Mutations in a minibinder against RNA polymerase subunit beta from Trinickia

The starting design is a 72-residue, four-helix minibinder whose second and third helices lie against strands and loops of its target, a sequence from the Trinickia DNA-directed RNA polymerase subunit beta. All structures and outcomes here come from computation, and none from measurement.

Target: MAADIDKPEKTARLNVLVVVDTAYVKSTYGPNGHTTEPHAIGSEGQFMICPGARAVHARGAHELRLKAGIGDRVAVRVTSICANAGDAVIAYGFTHASGTKAFGHFEQVVQVRAGAVRPDPDSPYRNGLPPIESAADFTSFDSIVVRRGIERLRLAFALYVVSSNGQAQRPFGYYAWNPTISIE

Starting design: MKKLKEKFEKLVKNDDELIEFLDELGDEYGDEDGEESDELVDTVMEVIKARRKGASLSEVSEILDKFLKKYS

Here is the predicted structure of the unmutated complex.
Amino acid sequence: MAADIDKPEKTARLNVLVVVDTAYVKSTYGPNGHTTEPHAIGSEGQFMICPGARAVHARGAHELRLKAGIGDRVAVRVTSICANAGDAVIAYGFTHASGTKAFGHFEQVVQVRAGAVRPDPDSPYRNGLPPIESAADFTSFDSIVVRRGIERLRLAFALYVVSSNGQAQRPFGYYAWNPTISIE
Amino acid sequence: MKKLKEKFEKLVKNDDELIEFLDELGDEYGDEDGEESDELVDTVMEVIKARRKGASLSEVSEILDKFLKKYS
Repeated sequence: MAADIDKPEKTARLNVLVVVDTAYVKSTYGPNGHTTEPHAIGSEGQFMICPGARAVHARGAHELRLKAGIGDRVAVRVTSICANAGDAVIAYGFTHASGTKAFGHFEQVVQVRAGAVRPDPDSPYRNGLPPIESAADFTSFDSIVVRRGIERLRLAFALYVVSSNGQAQRPFGYYAWNPTISIE
Repeated sequence: MKKLKEKFEKLVKNDDELIEFLDELGDEYGDEDGEESDELVDTVMEVIKARRKGASLSEVSEILDKFLKKYS
């Protein structure tokens, strides 16, 4: 389906969430200390999530098939299984590795929301509502579909672990993963 | 070069046809890693972004013409 690219509200925005099983990554590959030489890893500890209507195959795995057209926007977000509350991950690179250049260059984007919602632990019924509203930053890697095809990408991410006193997250290691995304 | 610009102007009258043209451009220039495919990607991005900012199809054809002058 062709997108109506002169009317931005009519092009799709595809959200892809990458979830990292940090316990698996740590136990399988161990630590390393270099952001510029991340450790290459397999696909067993990473899951890609995209809504079913847009994802054709292989949900939650290393290969994602998307129903998307030239002009569709894509935003990729990366988190740990616990949403970075314990072990945390920070994606710091998302680039072409091989195959079709189906996406334009991915740019890291920070979206600031002054009134982002989070659950209120002191809410009247202790169910989180009404929420606390406060400033928060939301990071993604954004691009646009520029061609149909199969692209192998490279995701570089840092893994952090909770410090011994529970108050900070400290570097554990740096990893590179090569997911495949197909645009149909 | 003049042939492909004339083809664009005759055949591309809306965004659906623009997308089809860009898809064909990808097939012709996008297969090899290197400067040509990198500049194709950049050109397609520029076209899409310009269109979203309200550029006419004529203005978009000028962006495409710059790429085609270099690589066709």

Binder helix 2 rests on target I5 and I70, while helix 3 covers target G71, G104, I144 and V146. Acidic binder residues pair with target K101, R147 and R148. Each mutant is made from, and compared with, the best design so far, called the working design.

The binder bearing V44T and M45E is predicted to engage the target about as tightly as the working design, so neither mutation is kept. In helix 3, threonine preserves valine's branched shape and its contact with target V146. E45 gives up V146 but still touches target G104 and I144, adding a hydrogen bond to the H105 backbone; loss and gain may cancel.

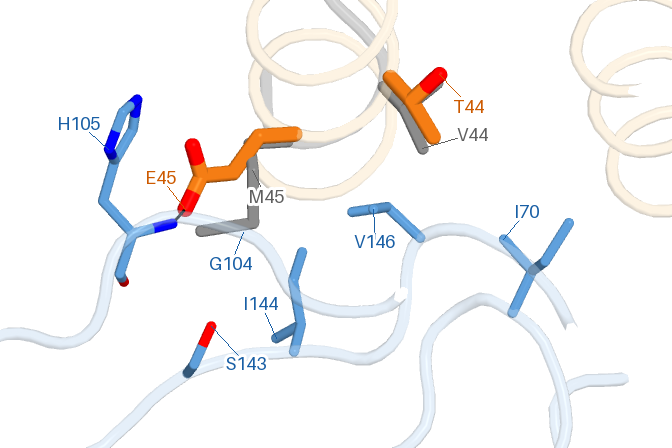
V44T and M45E near target G104, H105, I144 and V146, with old side chains gray, new ones orange and target residues blue. Only one of the repeated predictions is pictured each time, with dashes for its possible hydrogen bonds; a bond that most other predictions lack is treated as absent in the text.

Predicted binding strength for the E9D, V44T mutant seems roughly level with the working design, which stays. Binder position 9, in helix 1, has no lasting target contact with either acid, and T44 again meets target V146.

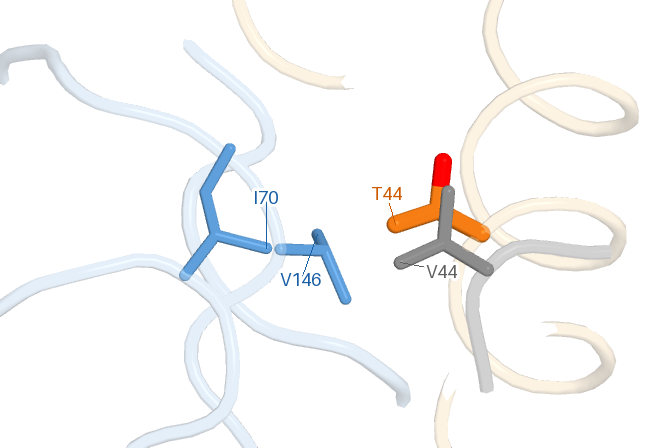
V44T with target I70 and V146.

S37I with I48L is predicted to weaken binding greatly, and the pair is dropped. In helix 3, S37 hydrogen-bonds to target K101, which isoleucine's side chain cannot do, and I48 sits against target G71 and I144. The mutant has no reliable modelled placement, leaving the cause uncertain.

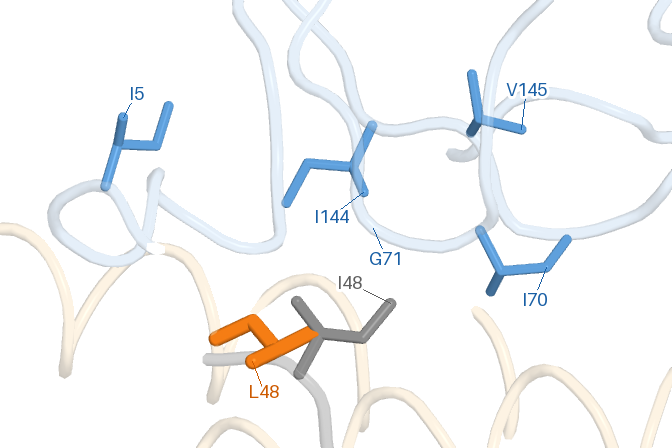
I48L with target I70, G71 and I144.

The binder bearing D15E and L18N is predicted to hold the target far less tightly and is discarded. In helix 2, D15 touches target D4 and hydrogen-bonds to the I5 backbone, while L18 only grazes I5. A polar asparagine might unsettle the helix's packing, but no dependable pose emerges to check this against.

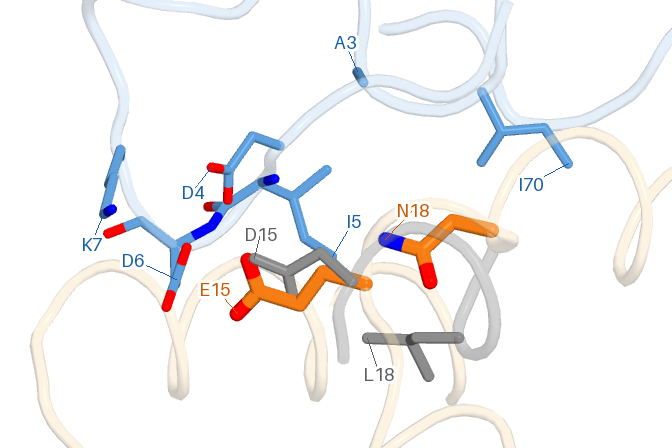
D15E and L18N, laid onto the earlier pose, near target D4, I5 and I70.

Predicted binding for the D23E, V44T, M45E, I48V mutant is stronger, and it becomes the working design. The longer E23 in helix 2 retains the salt bridge to target R148, and the smaller V48 still meets target G71 and I144. T44 and E45 behave as before. Since those two made little difference by themselves, D23E or I48V probably contributes, though the contacts do not show how.

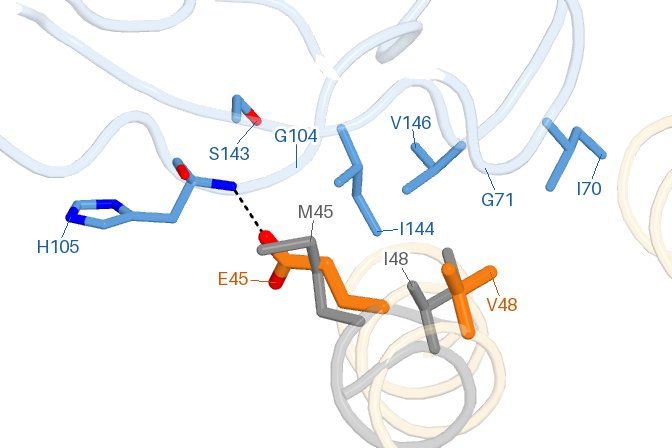
M45E and I48V with target G71, G104, H105 and I144.

K2S with E9D is predicted to improve binding, and both are carried forward. Neither position, in the binder's opening loop and helix 1, holds a target contact before or after, so the interface offers no explanation.

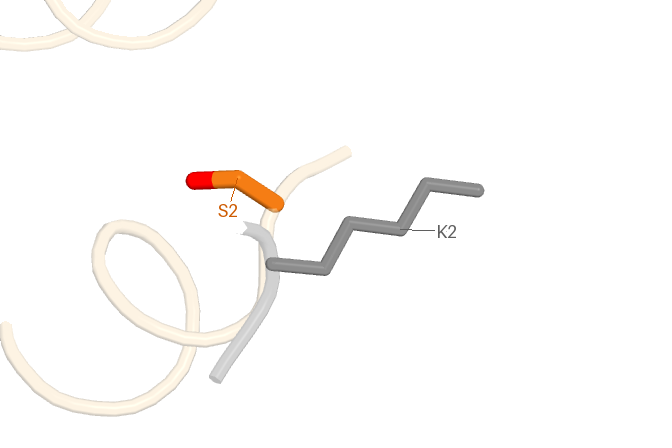
K2S, with no target residue near enough to draw.

The binder bearing D38Q and V48Q is expected to engage the target much less tightly and is set aside. In helix 3, neutral Q38 replaces a salt bridge with the faintest contact to target K101. Q48 reaches target I70 as well as G71 and I144, bringing an amide into a largely nonpolar patch, plausibly at a cost. The binder shifts, and its D42 loses a hydrogen bond to target H105.

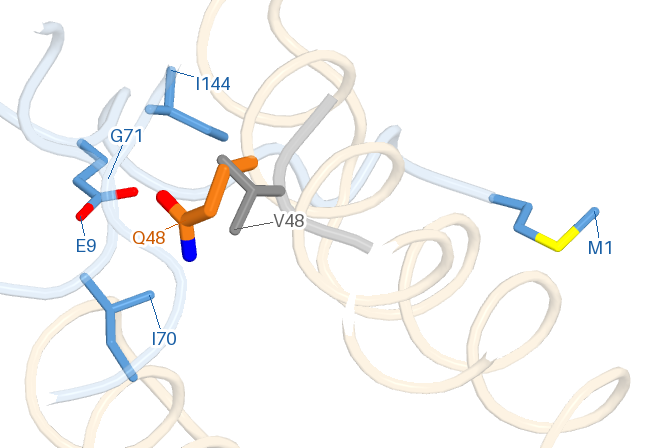
V48Q with target I70, G71 and I144.

Computed binding strength for the V41F, R52L mutant falls far below that of the working design, which stands. In helix 3, bulky F41 keeps target K101 but loses V146. L52 touches target T11 but cannot make arginine's hydrogen bonds to T11 and the G71 backbone. Binder S37 and D42 also lose hydrogen bonds, and gains elsewhere, including a salt bridge from binder D27 to target R147, apparently fail to compensate.

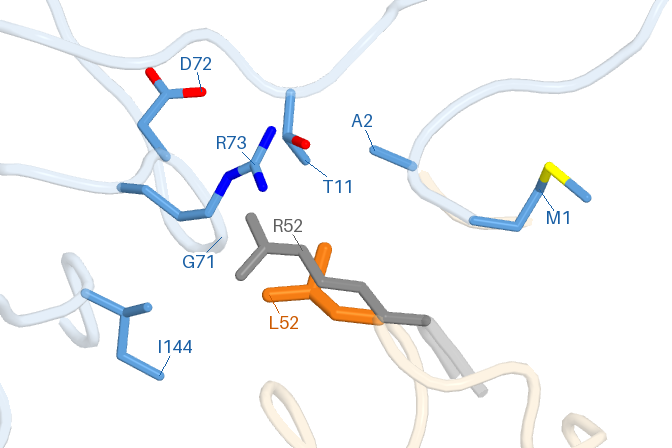
R52L with target T11, G71 and R73.

E23Q, D31E, R52Y and K53M together are predicted to weaken binding sharply, and none is kept. Salt bridges disappear from binder 23 to target R148, from loop position 31 to R147, and from the unchanged D33 to K101. Y52 preserves hydrogen bonds to target T11 and G71, and position 53 stays out of contact, so the lost charge pairs are a likely cause.

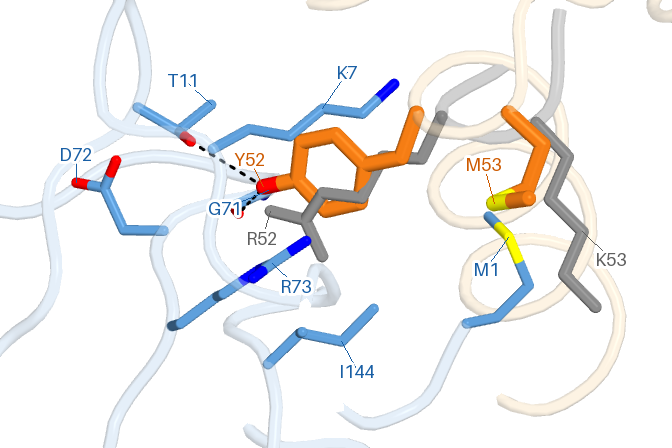
R52Y and K53M with target T11, G71 and R73.

The binder bearing D42G and E45D is predicted to engage the target less tightly and is not retained. Glycine removes the side chain that bonds to target H105 and may loosen helix 3. D45, a carbon shorter than glutamate, touches target I144 but no longer reaches G104 or the H105 backbone. Both links to H105 thus go at once.

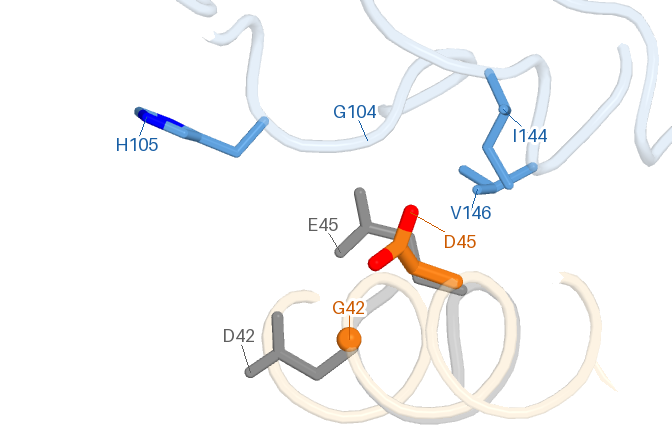
D42G and E45D with target G104, H105 and I144.

Predicted binding for the T44D, V48I mutant is far weaker, leaving the working design unchanged. Both residues keep their partners, but D44 sets a charge against hydrophobic target V146, which binder V41 stops touching. That mismatch may be costly, although restoring the original isoleucine at 48 could also contribute.

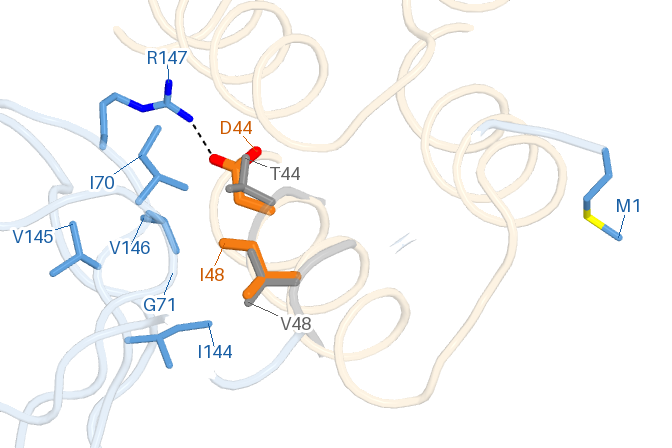
T44D and V48I with target G71, I144 and V146.

V41I with R52A is predicted to weaken binding severely and is rejected. I41 adds target R147 to its contacts with K101 and V146, while A52 loses both hydrogen bonds and scarcely reaches target R73. The binder moves, and its D33 and S37 release target K101, suggesting that a hold at one end of helix 3 may steady the other.

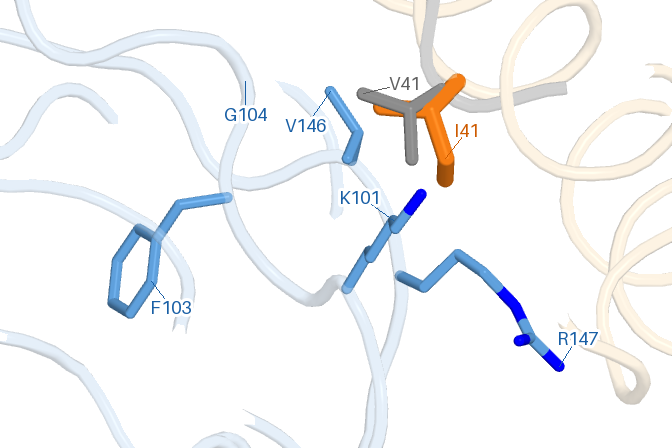
V41I with target K101, V146 and R147.

The binder bearing G26Q and R52N is modelled as engaging the target far less tightly and is dropped. In helix 2, Q26 lays a side chain against target R147 in place of glycine's backbone hydrogen bond. The short N52 makes neither of arginine's hydrogen bonds. The pose changes and salt bridges to target K101, R147 and R148 break; either mutation could be responsible.

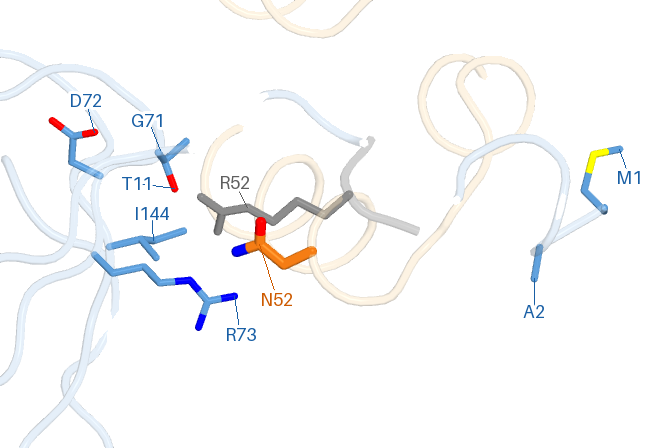
R52N with target T11, G71 and R73.

Predicted binding strength for the D38W, L64I mutant is higher, making it the working design. W38 trades the salt bridge for contact with target H96, K101 and H105, and binder S37 also settles against K101. A broad indole ring suits histidine rings and lysine's hydrocarbon stem. Position 64, in helix 4, remains off the interface, so tryptophan is the likelier contributor, though it is not tested alone.

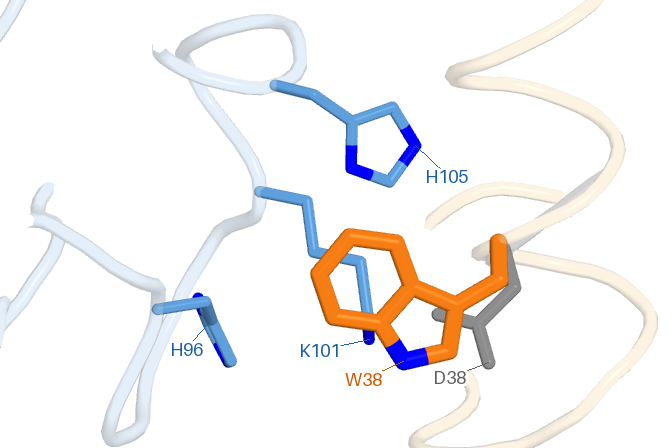
D38W with target H96, K101 and H105.

L18M with V48L has little predicted effect on binding, and neither is adopted. Binder 18 makes no lasting contact either way. L48 extends to target I70 and V146, perhaps offset by binder L22 leaving I70 and E45 leaving I144. Leucine's acceptance here casts suspicion on S37I in the earlier pairing, although the backgrounds differ.

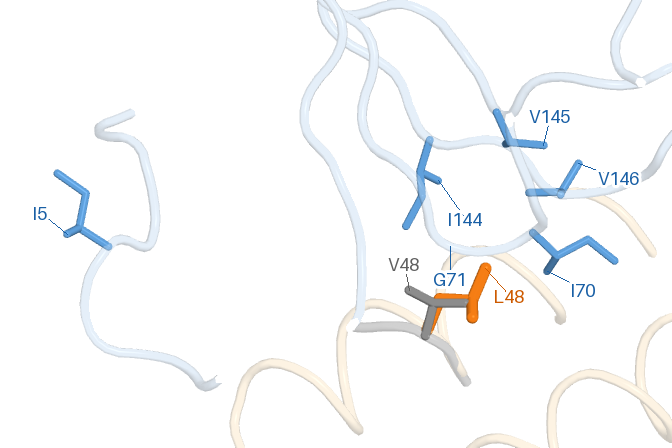
V48L with target I70, G71, I144 and V146.

The binder bearing N14D and R52Q is predicted to engage the target about as tightly as the working design, which is retained. Loop position 14 stays clear of the target. Q52 keeps the hydrogen bond to the target G71 backbone, touches target E9, and replaces a like-charge approach to R73 with a hydrogen bond. Reach and hydrogen bonding may therefore matter more here than positive charge.

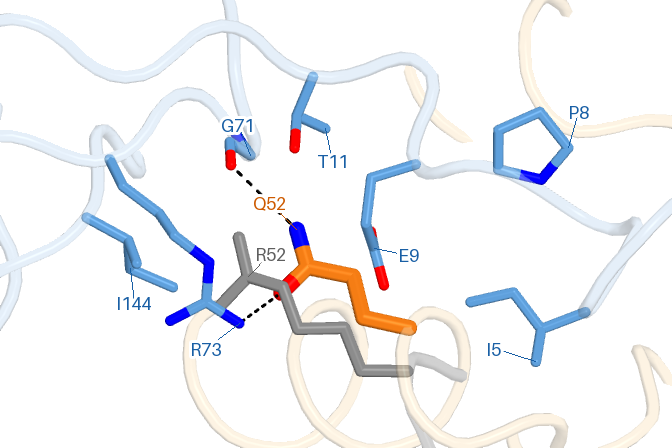
R52Q with target E9, G71 and R73.

Computed binding for the L22Y, G26R, D31S, E45A mutant is far weaker, and it is discarded. The mutations enlarge the residue resting on target I70, put a positive charge near target R147 while removing its acidic partner, and delete the side chain bonded to H105. No trustworthy pose is obtained, so these effects cannot be separated.

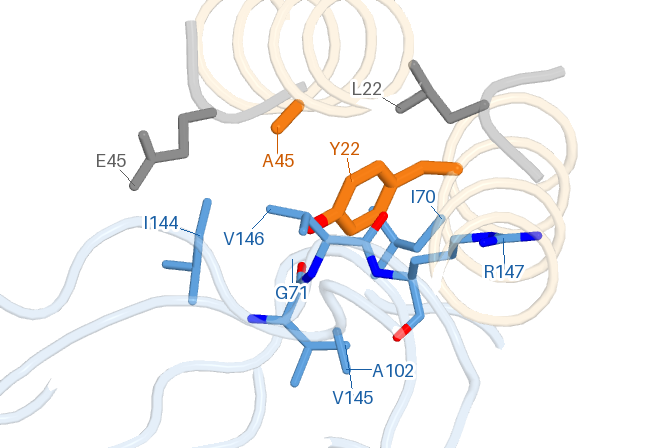
L22Y and E45A, laid onto the earlier pose, near target I70, I144 and V146.

The best design overall carries K2S, E9D, D23E, D38W, V44T, M45E, I48V and L64I. It has a confidently modelled interface and is predicted to bind far better than the starting design.

Final design: MSKLKEKFDKLVKNDDELIEFLEELGDEYGDEDGEESWELVDTTEEVVKARRKGASLSEVSEIIDKFLKKYS

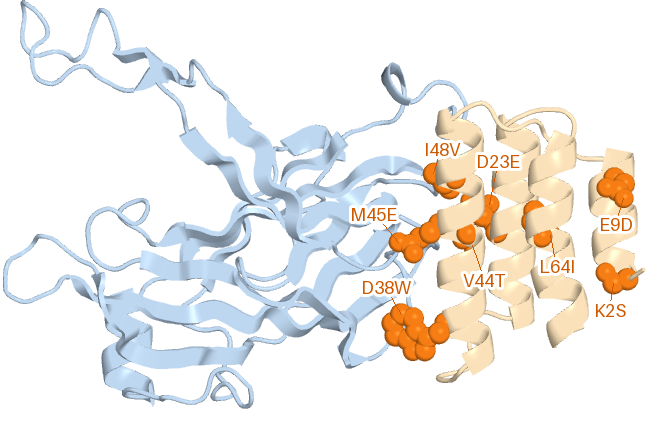
The final complex, with the target pale blue, the binder pale orange and side chains differing from the start as orange spheres.

The predictions favor a binder with compact, uncharged contacts bordered by polar ones, although combined mutations leave individual preferences tentative. Binder L22 covers target I70, V41 and valine or threonine at 44 cover V146, and valine or leucine at 48 fits G71 and I144. Acids at binder 23, 31 and 33 meet target R148, R147 and K101, with the backbones of G26 and G30 also holding R147 and S37 bonding to K101. Tryptophan at binder 38 spans target H96, K101 and H105, while D42 and E45 bond to H105. Binder 52 does best as arginine or glutamine, reaching the target G71 backbone. The predictions argue against removing the salt bridges at 23, 31 and 33, enlarging 26 or 41, charging 44, placing an amide at 48, shortening 42 and 45, or making 52 short or nonpolar.